The starting design is a 117-residue nanobody that lies across a helix and a neighbouring strand of acylphosphatase from Thermococcus kodakarensis. All structures and binding effects described here are computed, not measured.

Target sequence: MKRVRAHLRIYGRVQGVGFRWSMSREARKLGVHGWVRNLPDGTVEAVIEGDPERVEALIGWAHQGPPLARVTRVEVKWEEPEGLEGFKVVG

Starting design: QLQLVESGGGLVQAGGSMRLSCAASGSISNTLMGWHRQAPGKQRELVAAINRVYNYIDDSVKGRFTISRDNTKNTVYLQMNSLKVEDTAVYYCARLGIEDGYAEFYWGQGTQVTVSS

Here is the predicted structure of the unmutated complex.
Amino acid sequence: MKRVRAHLRIYGRVQGVGFRWSMSREARKLGVHGWVRNLPDGTVEAVIEGDPERVEALIGWAHQGPPLARVTRVEVKWEEPEGLEGFKVVG
Amino acid sequence: QLQLVESGGGLVQAGGSMRLSCAASGSISNTLMGWHRQAPGKQRELVAAINRVYNYIDDSVKGRFTISRDNTKNTVYLQMNSLKVEDTAVYYCARLGIEDGYAEFYWGQGTQVTVSS
């Protein structure tokens, strides 16, 4: 099975609402690898790698986020996988 | 474009059960499908989602709602048990689409669920 990598930019009320920690929990449950961080402009950036259906599931979750989040847009850029292992909150 | 038609909504007393169905115009076997709801004055929220490897139930309905699908009928179901007045909302079947650099949910027309006390 071919591994996929999605580079996400997540817009809305997405910082200060537990987004990164909730995303790391969902990623670990799904077996999706990568990382997530807050950006200075108020968005959340993530890279997620894994099985295509598991990556799609995490993107679907990210479109909602945790209860206090208000996601307005999720940008997705498909990239070549790098072989990431584990999932980390990096900023 | 995949068309989605919800059915099964209506009036139910608190504590009761109801099953919603979503008929899709084509195959759903490789698609993340979900149920969202919108109560009066509130934002639309994800209630449940399903694909081959993911079965998500939002914490607000955990233990009461179950999502399932029948790929041979291209149908997704939401079983709602122990219904509460706060579950009153329009319920939308949704499909995740990832095209042209964006992830978006595409919705059906919705079915009203009203829970009376």

Residues are numbered sequentially along each chain, not by an antibody scheme, and mutations are always in the binder.

Of the three binding loops, CDR1 rests L32 on target E56 and A57. CDR2 gathers around target E53, with Y54 reaching over to target E26 and L30. CDR3 lays L96 and F105 over target G60, while the backbones of G101 and A103 hydrogen-bond to the target strand at V76 and V74. Framework residues Q43 and L46 meet target R70 and Q64. Each mutant is compared with the working design, the best one so far.

## Mutant 1: Y56T

Y56 in CDR2 only grazes target W61. With threonine there, the mutant is a comparable predicted binder, and the working design stays. T56 brushes target E26, while binder N51 gains contacts and V53 loses one. The large ring seems to contribute little in this setting.

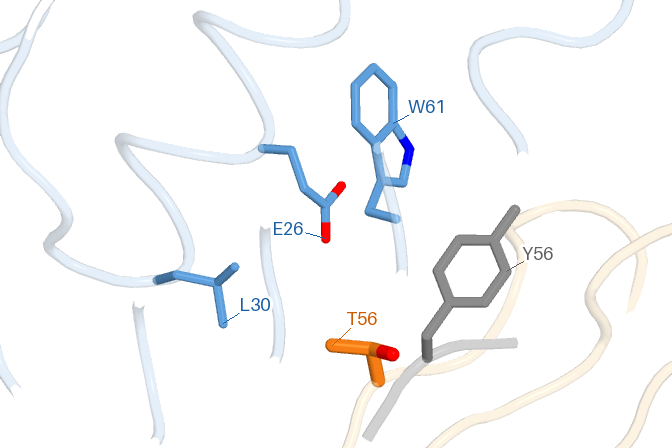
Y56T near target E26, L30 and W61, with the old side chain in gray, the new one in orange and target residues in blue. Dashes in these pictures mark polar contacts in a single prediction; the text counts only contacts that most of the models share.

## Mutant 2: Y54F

Y54 hydrogen-bonds to target E26 and rests against target L30 and A57. Removing its hydroxyl gives a poorer predicted binder, so tyrosine stays. F54 keeps the packing but loses the bond, and a new one from N51 to target E56 does not compensate. An aromatic ring here may need a polar anchor to be worth its bulk.

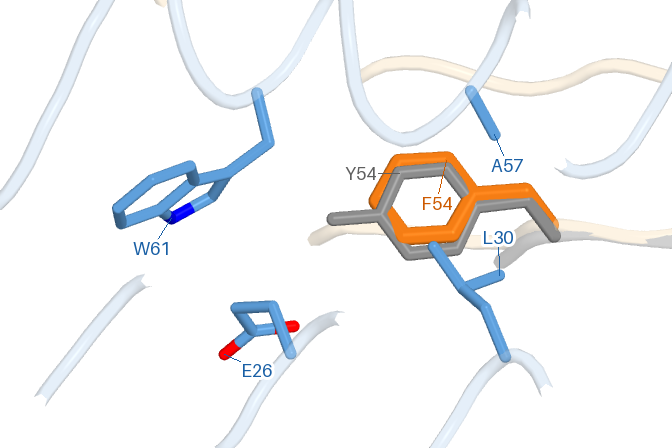
Y54F beside target E26, L30, A57 and W61.

## Mutant 3: S29K/N51K

S29 in CDR1 skims target E53, and N51 in CDR2 hydrogen-bonds to that residue's backbone. This mutant is a much poorer predicted binder and is dropped. K29 finds no stable partner. K51 forms a salt bridge with target E56 and new polar contacts appear elsewhere, but binder R52 and V53 lose their packing. Lysine complements the acidic patch in charge, yet its length may unsettle CDR2. Neither mutation is tested alone.

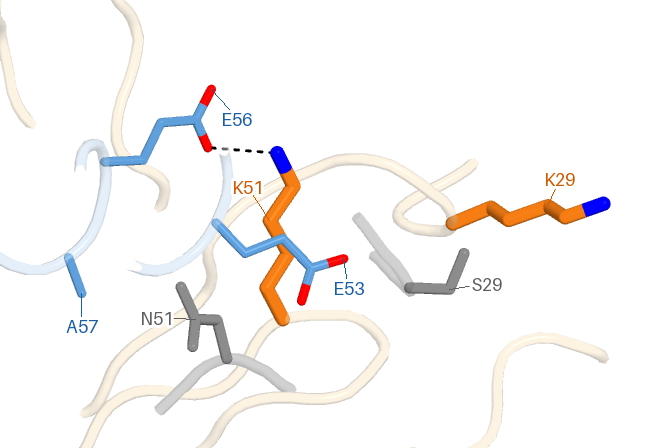
S29K/N51K with target E53, E56 and A57.

## Mutant 4: L96Q

L96 in CDR3 sits on target G60. Glutamine makes this a much poorer predicted binder, and leucine is retained. Q96 hydrogen-bonds to the backbone of target E56 and G60. Helical backbone groups already have partners, so these bonds probably do not repay the cost of taking an amide out of water. The flat patch left by glycine appears to suit a nonpolar cover.

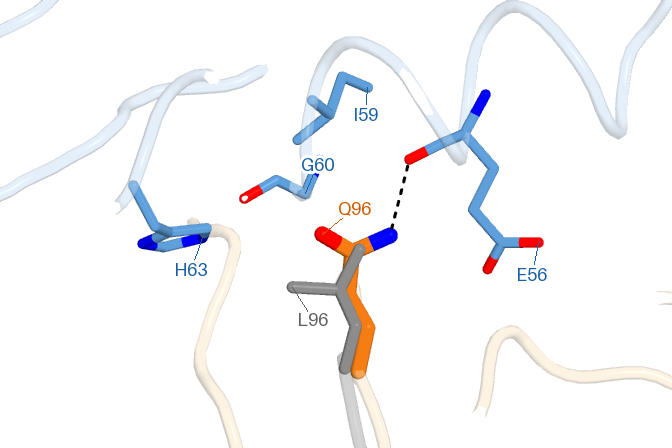
L96Q against target E56, I59, G60 and H63.

## Mutant 5: A103S/F105W

In CDR3, A103 bonds through its backbone to target H63 and V74, and F105 lies on target G60 and H63. The mutant is a better predicted binder and becomes the working design. S103 keeps the backbone bonds and adds packing and a side-chain hydrogen bond to target H63. W105 keeps the ring contacts and bonds to the backbone of target G60. Adding bonds while preserving packing plausibly explains the gain, though the credit belongs to the pair.

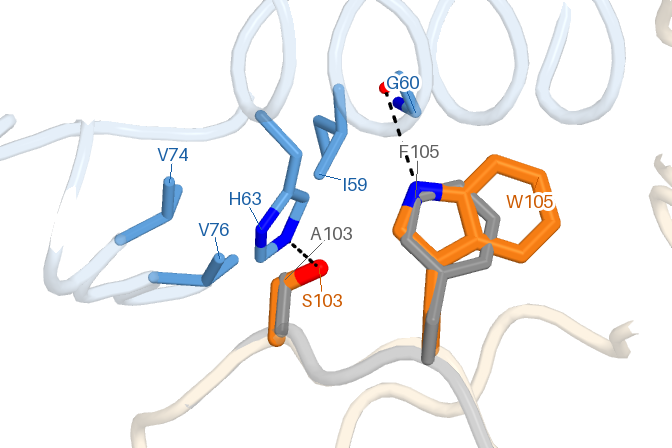
A103S/F105W with target G60, H63 and V74.

## Mutant 6: T31Y/L32K/V53L

T31 lightly touches target E56, L32 rests on target E56 and A57, and V53 leans on target E53 and R54. The result is a much poorer predicted binder, which is discarded. It cannot be placed reliably on the target, so there are no new contacts to read. Putting a charge where L32 packed is a plausible cause, but the three effects cannot be separated here.

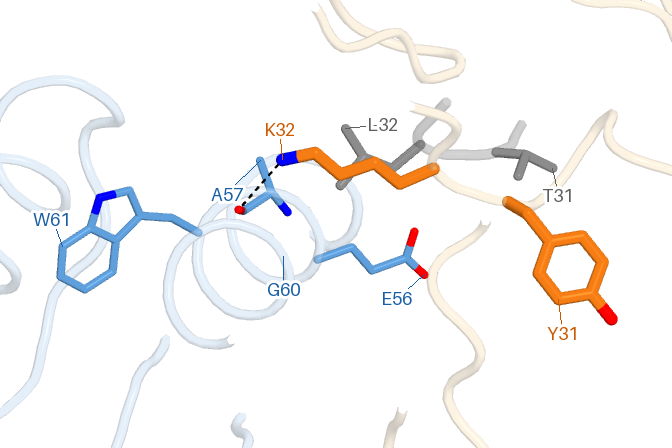
T31Y/L32K with target E56, A57, G60 and W61.

## Mutant 7: N30G/W105F

N30 in CDR1 grazes target E56, while W105 covers target G60 and H63 and bonds to the former's backbone. Together the mutations yield a poorer predicted binder, and neither is kept. G30 stays peripheral, and F105 packs as tryptophan did but lacks the ring NH needed for the bond. That loss is a likely cause, although glycine may also loosen CDR1.

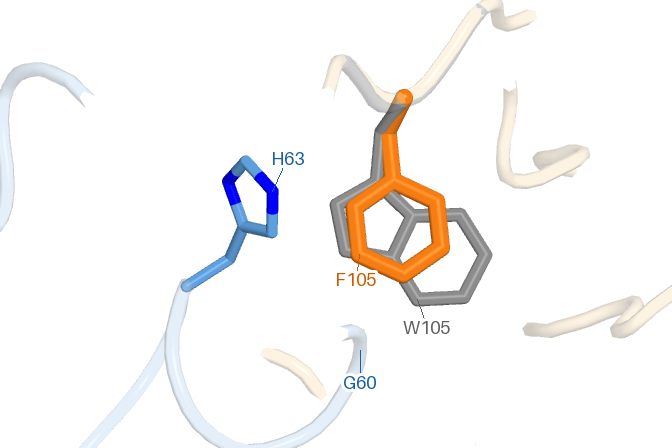
W105F over target G60 and H63.

## Mutant 8: R52S/L96Y

R52 in CDR2 forms a salt bridge with target E53, and L96 now contacts target E56, I59 and G60. This is a much poorer predicted binder, leaving the working design unchanged. S52 still hydrogen-bonds to target E53. Y96 reaches target H63 and bonds to it, but S103 loses its packing and its backbone bond to target V74. The larger ring may pry CDR3 off the strand, and the lost salt bridge could contribute.

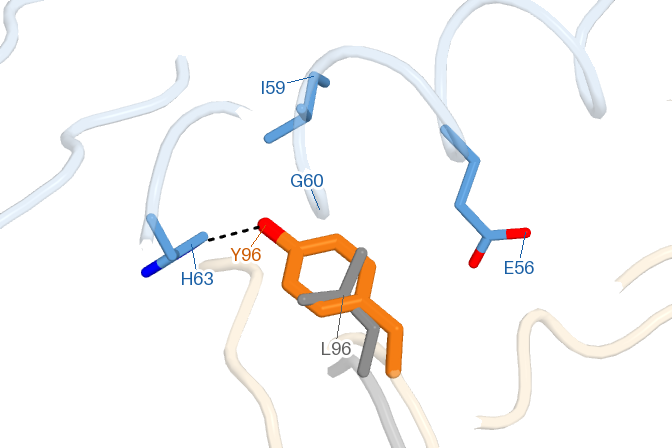
L96Y against target E56, I59, G60 and H63.

## Mutant 9: Y102I

Y102 in CDR3 lies across R73 and E75 of the target strand. Isoleucine produces a better predicted binder and is carried forward. I102 only brushes target R73, V74 and E75, and S103 loses its packing on target H63, so the contacts do not explain the gain. One possibility is that a β-branched residue favors the extended backbone needed for strand pairing.

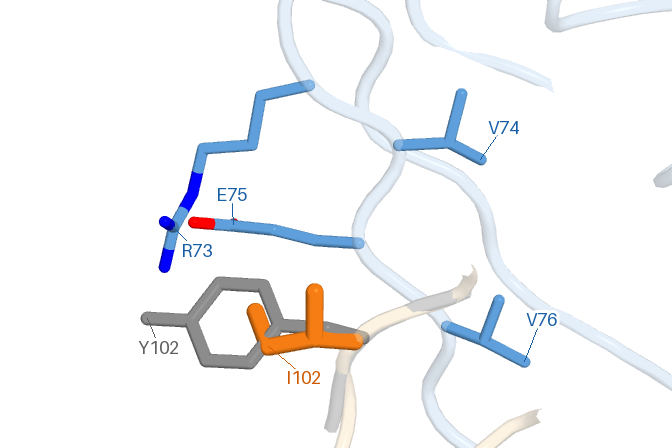
Y102I alongside target R73, V74, E75 and V76.

## Mutant 10: T31Y/Y54L/Y56T

T31 skims target E56, Y54 bonds to target E26 and contacts target L30 and A57, and Y56 now rests on target W61. The triple mutant is a better predicted binder, and all three mutations enter the working design.

Y31 and T56 make only faint contact, while L54 settles against target R54. Binder L32 and N51 gain hydrogen bonds to target E56, though V53 and L96 lose some packing. Shedding two rings from CDR2 may let the loops seat better on the helix. Y56T alone was neutral in the starting design, but that does not establish which mutation matters here.

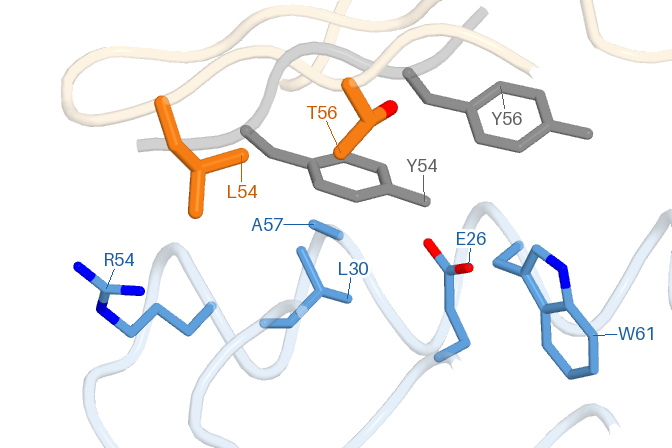
Y54L/Y56T among target E26, L30, R54, A57 and W61.

## Mutant 11: L54Y/S103A

L54 leans on target R54, and the S103 hydroxyl bonds to target H63. Restoring both starting residues makes a poorer predicted binder, so L54 and S103 stay. Y54 contacts target L30 without regaining its bond to target E26. A103 keeps the backbone bonds but loses the side-chain one. Either change could account for the decline.

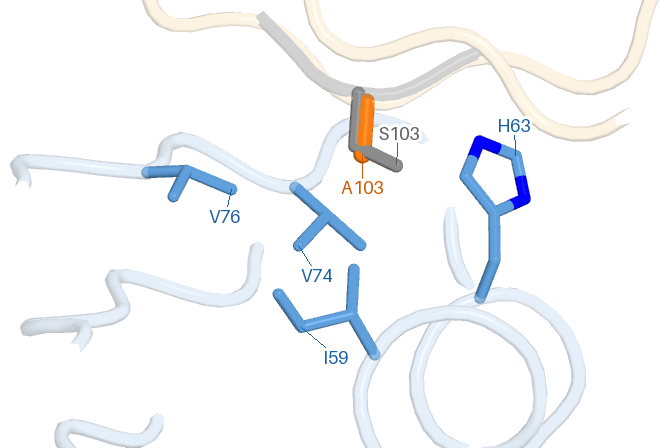
S103A near target I59, H63, V74 and V76.

## Mutant 12: V53L/G101Y

V53 touches target E53, and G101 pairs backbone to backbone with target V76. The mutant is about as good a predicted binder as the working design, which is retained. L53 also reaches target R54, Y101 keeps the backbone bond and rests on target K77, and I98 regains contact with target W78. Both positions seem to have room for more bulk, but the extra contacts bring no evident benefit.

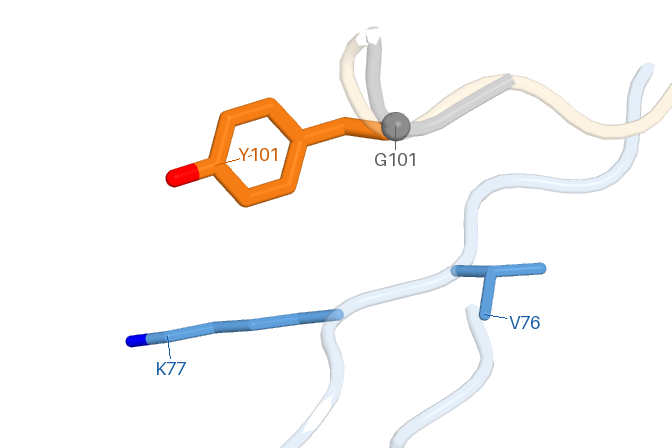
G101Y beside target V76 and K77.

## Mutant 13: L54Y/S103A/W105F

L54 contacts target R54, while the side chains of S103 and W105 bond to target H63 and G60, respectively. Reverting all three gives a much poorer predicted binder, which is set aside. Y54 finds the backbone of target K29, but both CDR3 side-chain bonds vanish and L96 no longer packs against target G60. Only W105F distinguishes this from mutant 11, so the steeper decline suggests that tryptophan contributes in its own right.

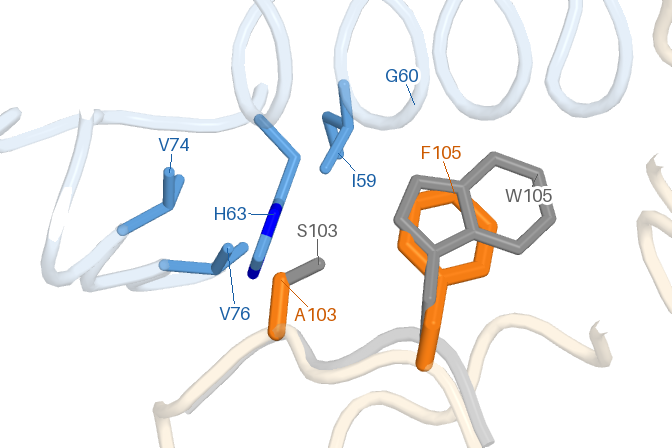
S103A/W105F with target G60, H63 and V74.

## Mutant 14: N30R/L54Y/S103A

N30 grazes target E56, L54 rests on target R54, and S103 bonds to target H63 and V74. A poorer predicted binder results, and the working design stands. R30 stays at the fringe and forms no salt bridge. Y54 bonds to the backbone of target K29, but position 103 loses its side-chain bond and L32 its bond to target E56. The outcome resembles mutant 11, suggesting that arginine adds little.

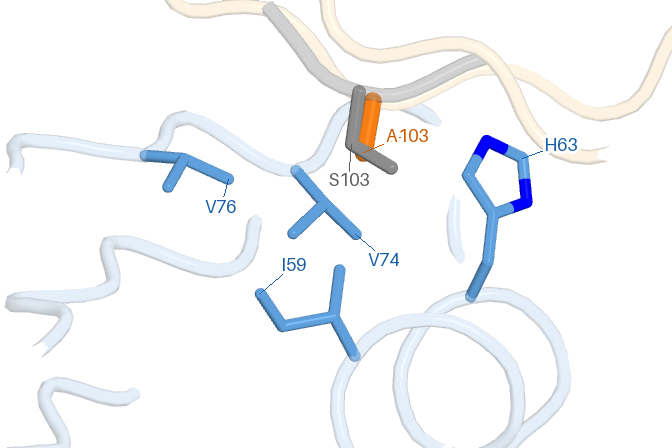
S103A shown with target I59, H63, V74 and V76.

## Mutant 15: R52H

R52 pairs its charge with target E53. With histidine, the mutant is an equally good predicted binder, or nearly so, and arginine stays. H52 packs against the same glutamate and hydrogen-bonds to it. A polar contact with some packing can apparently stand in for the salt bridge.

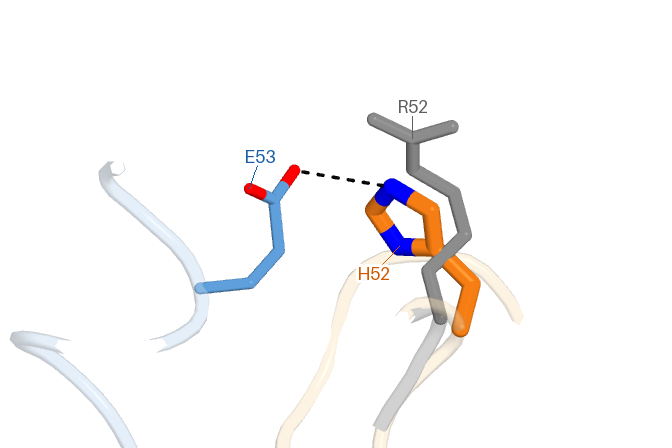
R52H next to target E53.

## Mutant 16: T56N/L96P/S103L

T56 brushes target L30, L96 covers target G60, and S103 holds target H63 and V74. The mutant is a much poorer predicted binder and is not kept. No dependable bound arrangement emerges, so any reason rests on chemistry alone. Proline may distort the base of CDR3, and leucine at 103 removes a hydroxyl and may crowd the strand pairing.

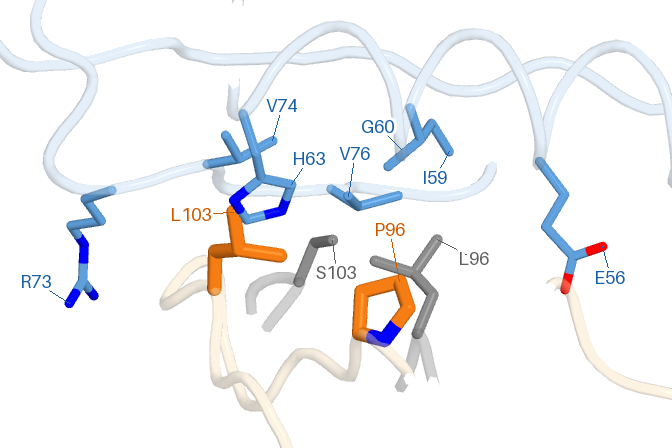
L96P/S103L laid onto the working design's pose, with target G60, H63, V74 and their neighbours.

## What this target wants

The best design overall is mutant 10, which carries T31Y/Y54L/Y56T/Y102I/A103S/F105W. It is a much better predicted binder than the starting design, and its interface is modelled with confidence.

Final design: QLQLVESGGGLVQAGGSMRLSCAASGSISNYLMGWHRQAPGKQRELVAAINRVLNTIDDSVKGRFTISRDNTKNTVYLQMNSLKVEDTAVYYCARLGIEDGISEWYWGQGTQVTVSS

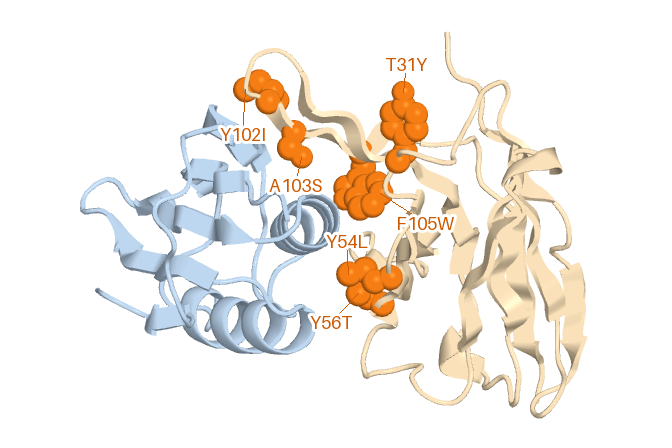
The whole final complex, with the target in pale blue, the binder in pale orange and side chains that differ from the start as orange spheres.

The predictions favor a CDR3 that grips both helix and strand. The backbones of binder positions 101 and 103 pair with target V76 and V74, and I98 adds nonpolar contact with target I59 and V76. Over target G60 and H63, the preferred set is an aliphatic leucine at 96, a small hydroxyl-bearing serine at 103 and a tryptophan at 105 that both packs and donates a hydrogen bond. Serine's support comes only from combined mutations. At 102, isoleucine is favored over tyrosine despite touching less.

Around target E53 and E56, the models favor keeping a nonpolar L32 and a short, hydrogen-bonding N51, with arginine or histidine at 52. Leucine at 54 does well in the company of Y31 and T56.

The predictions argue against glutamine at 96, phenylalanine in place of Y54 or W105, and, less certainly because other mutations came along, lysine at 32 or 51, tyrosine or proline at 96, and leucine at 103. On this surface, new hydrogen bonds appear most useful when they leave the main packing and the strand pairing intact.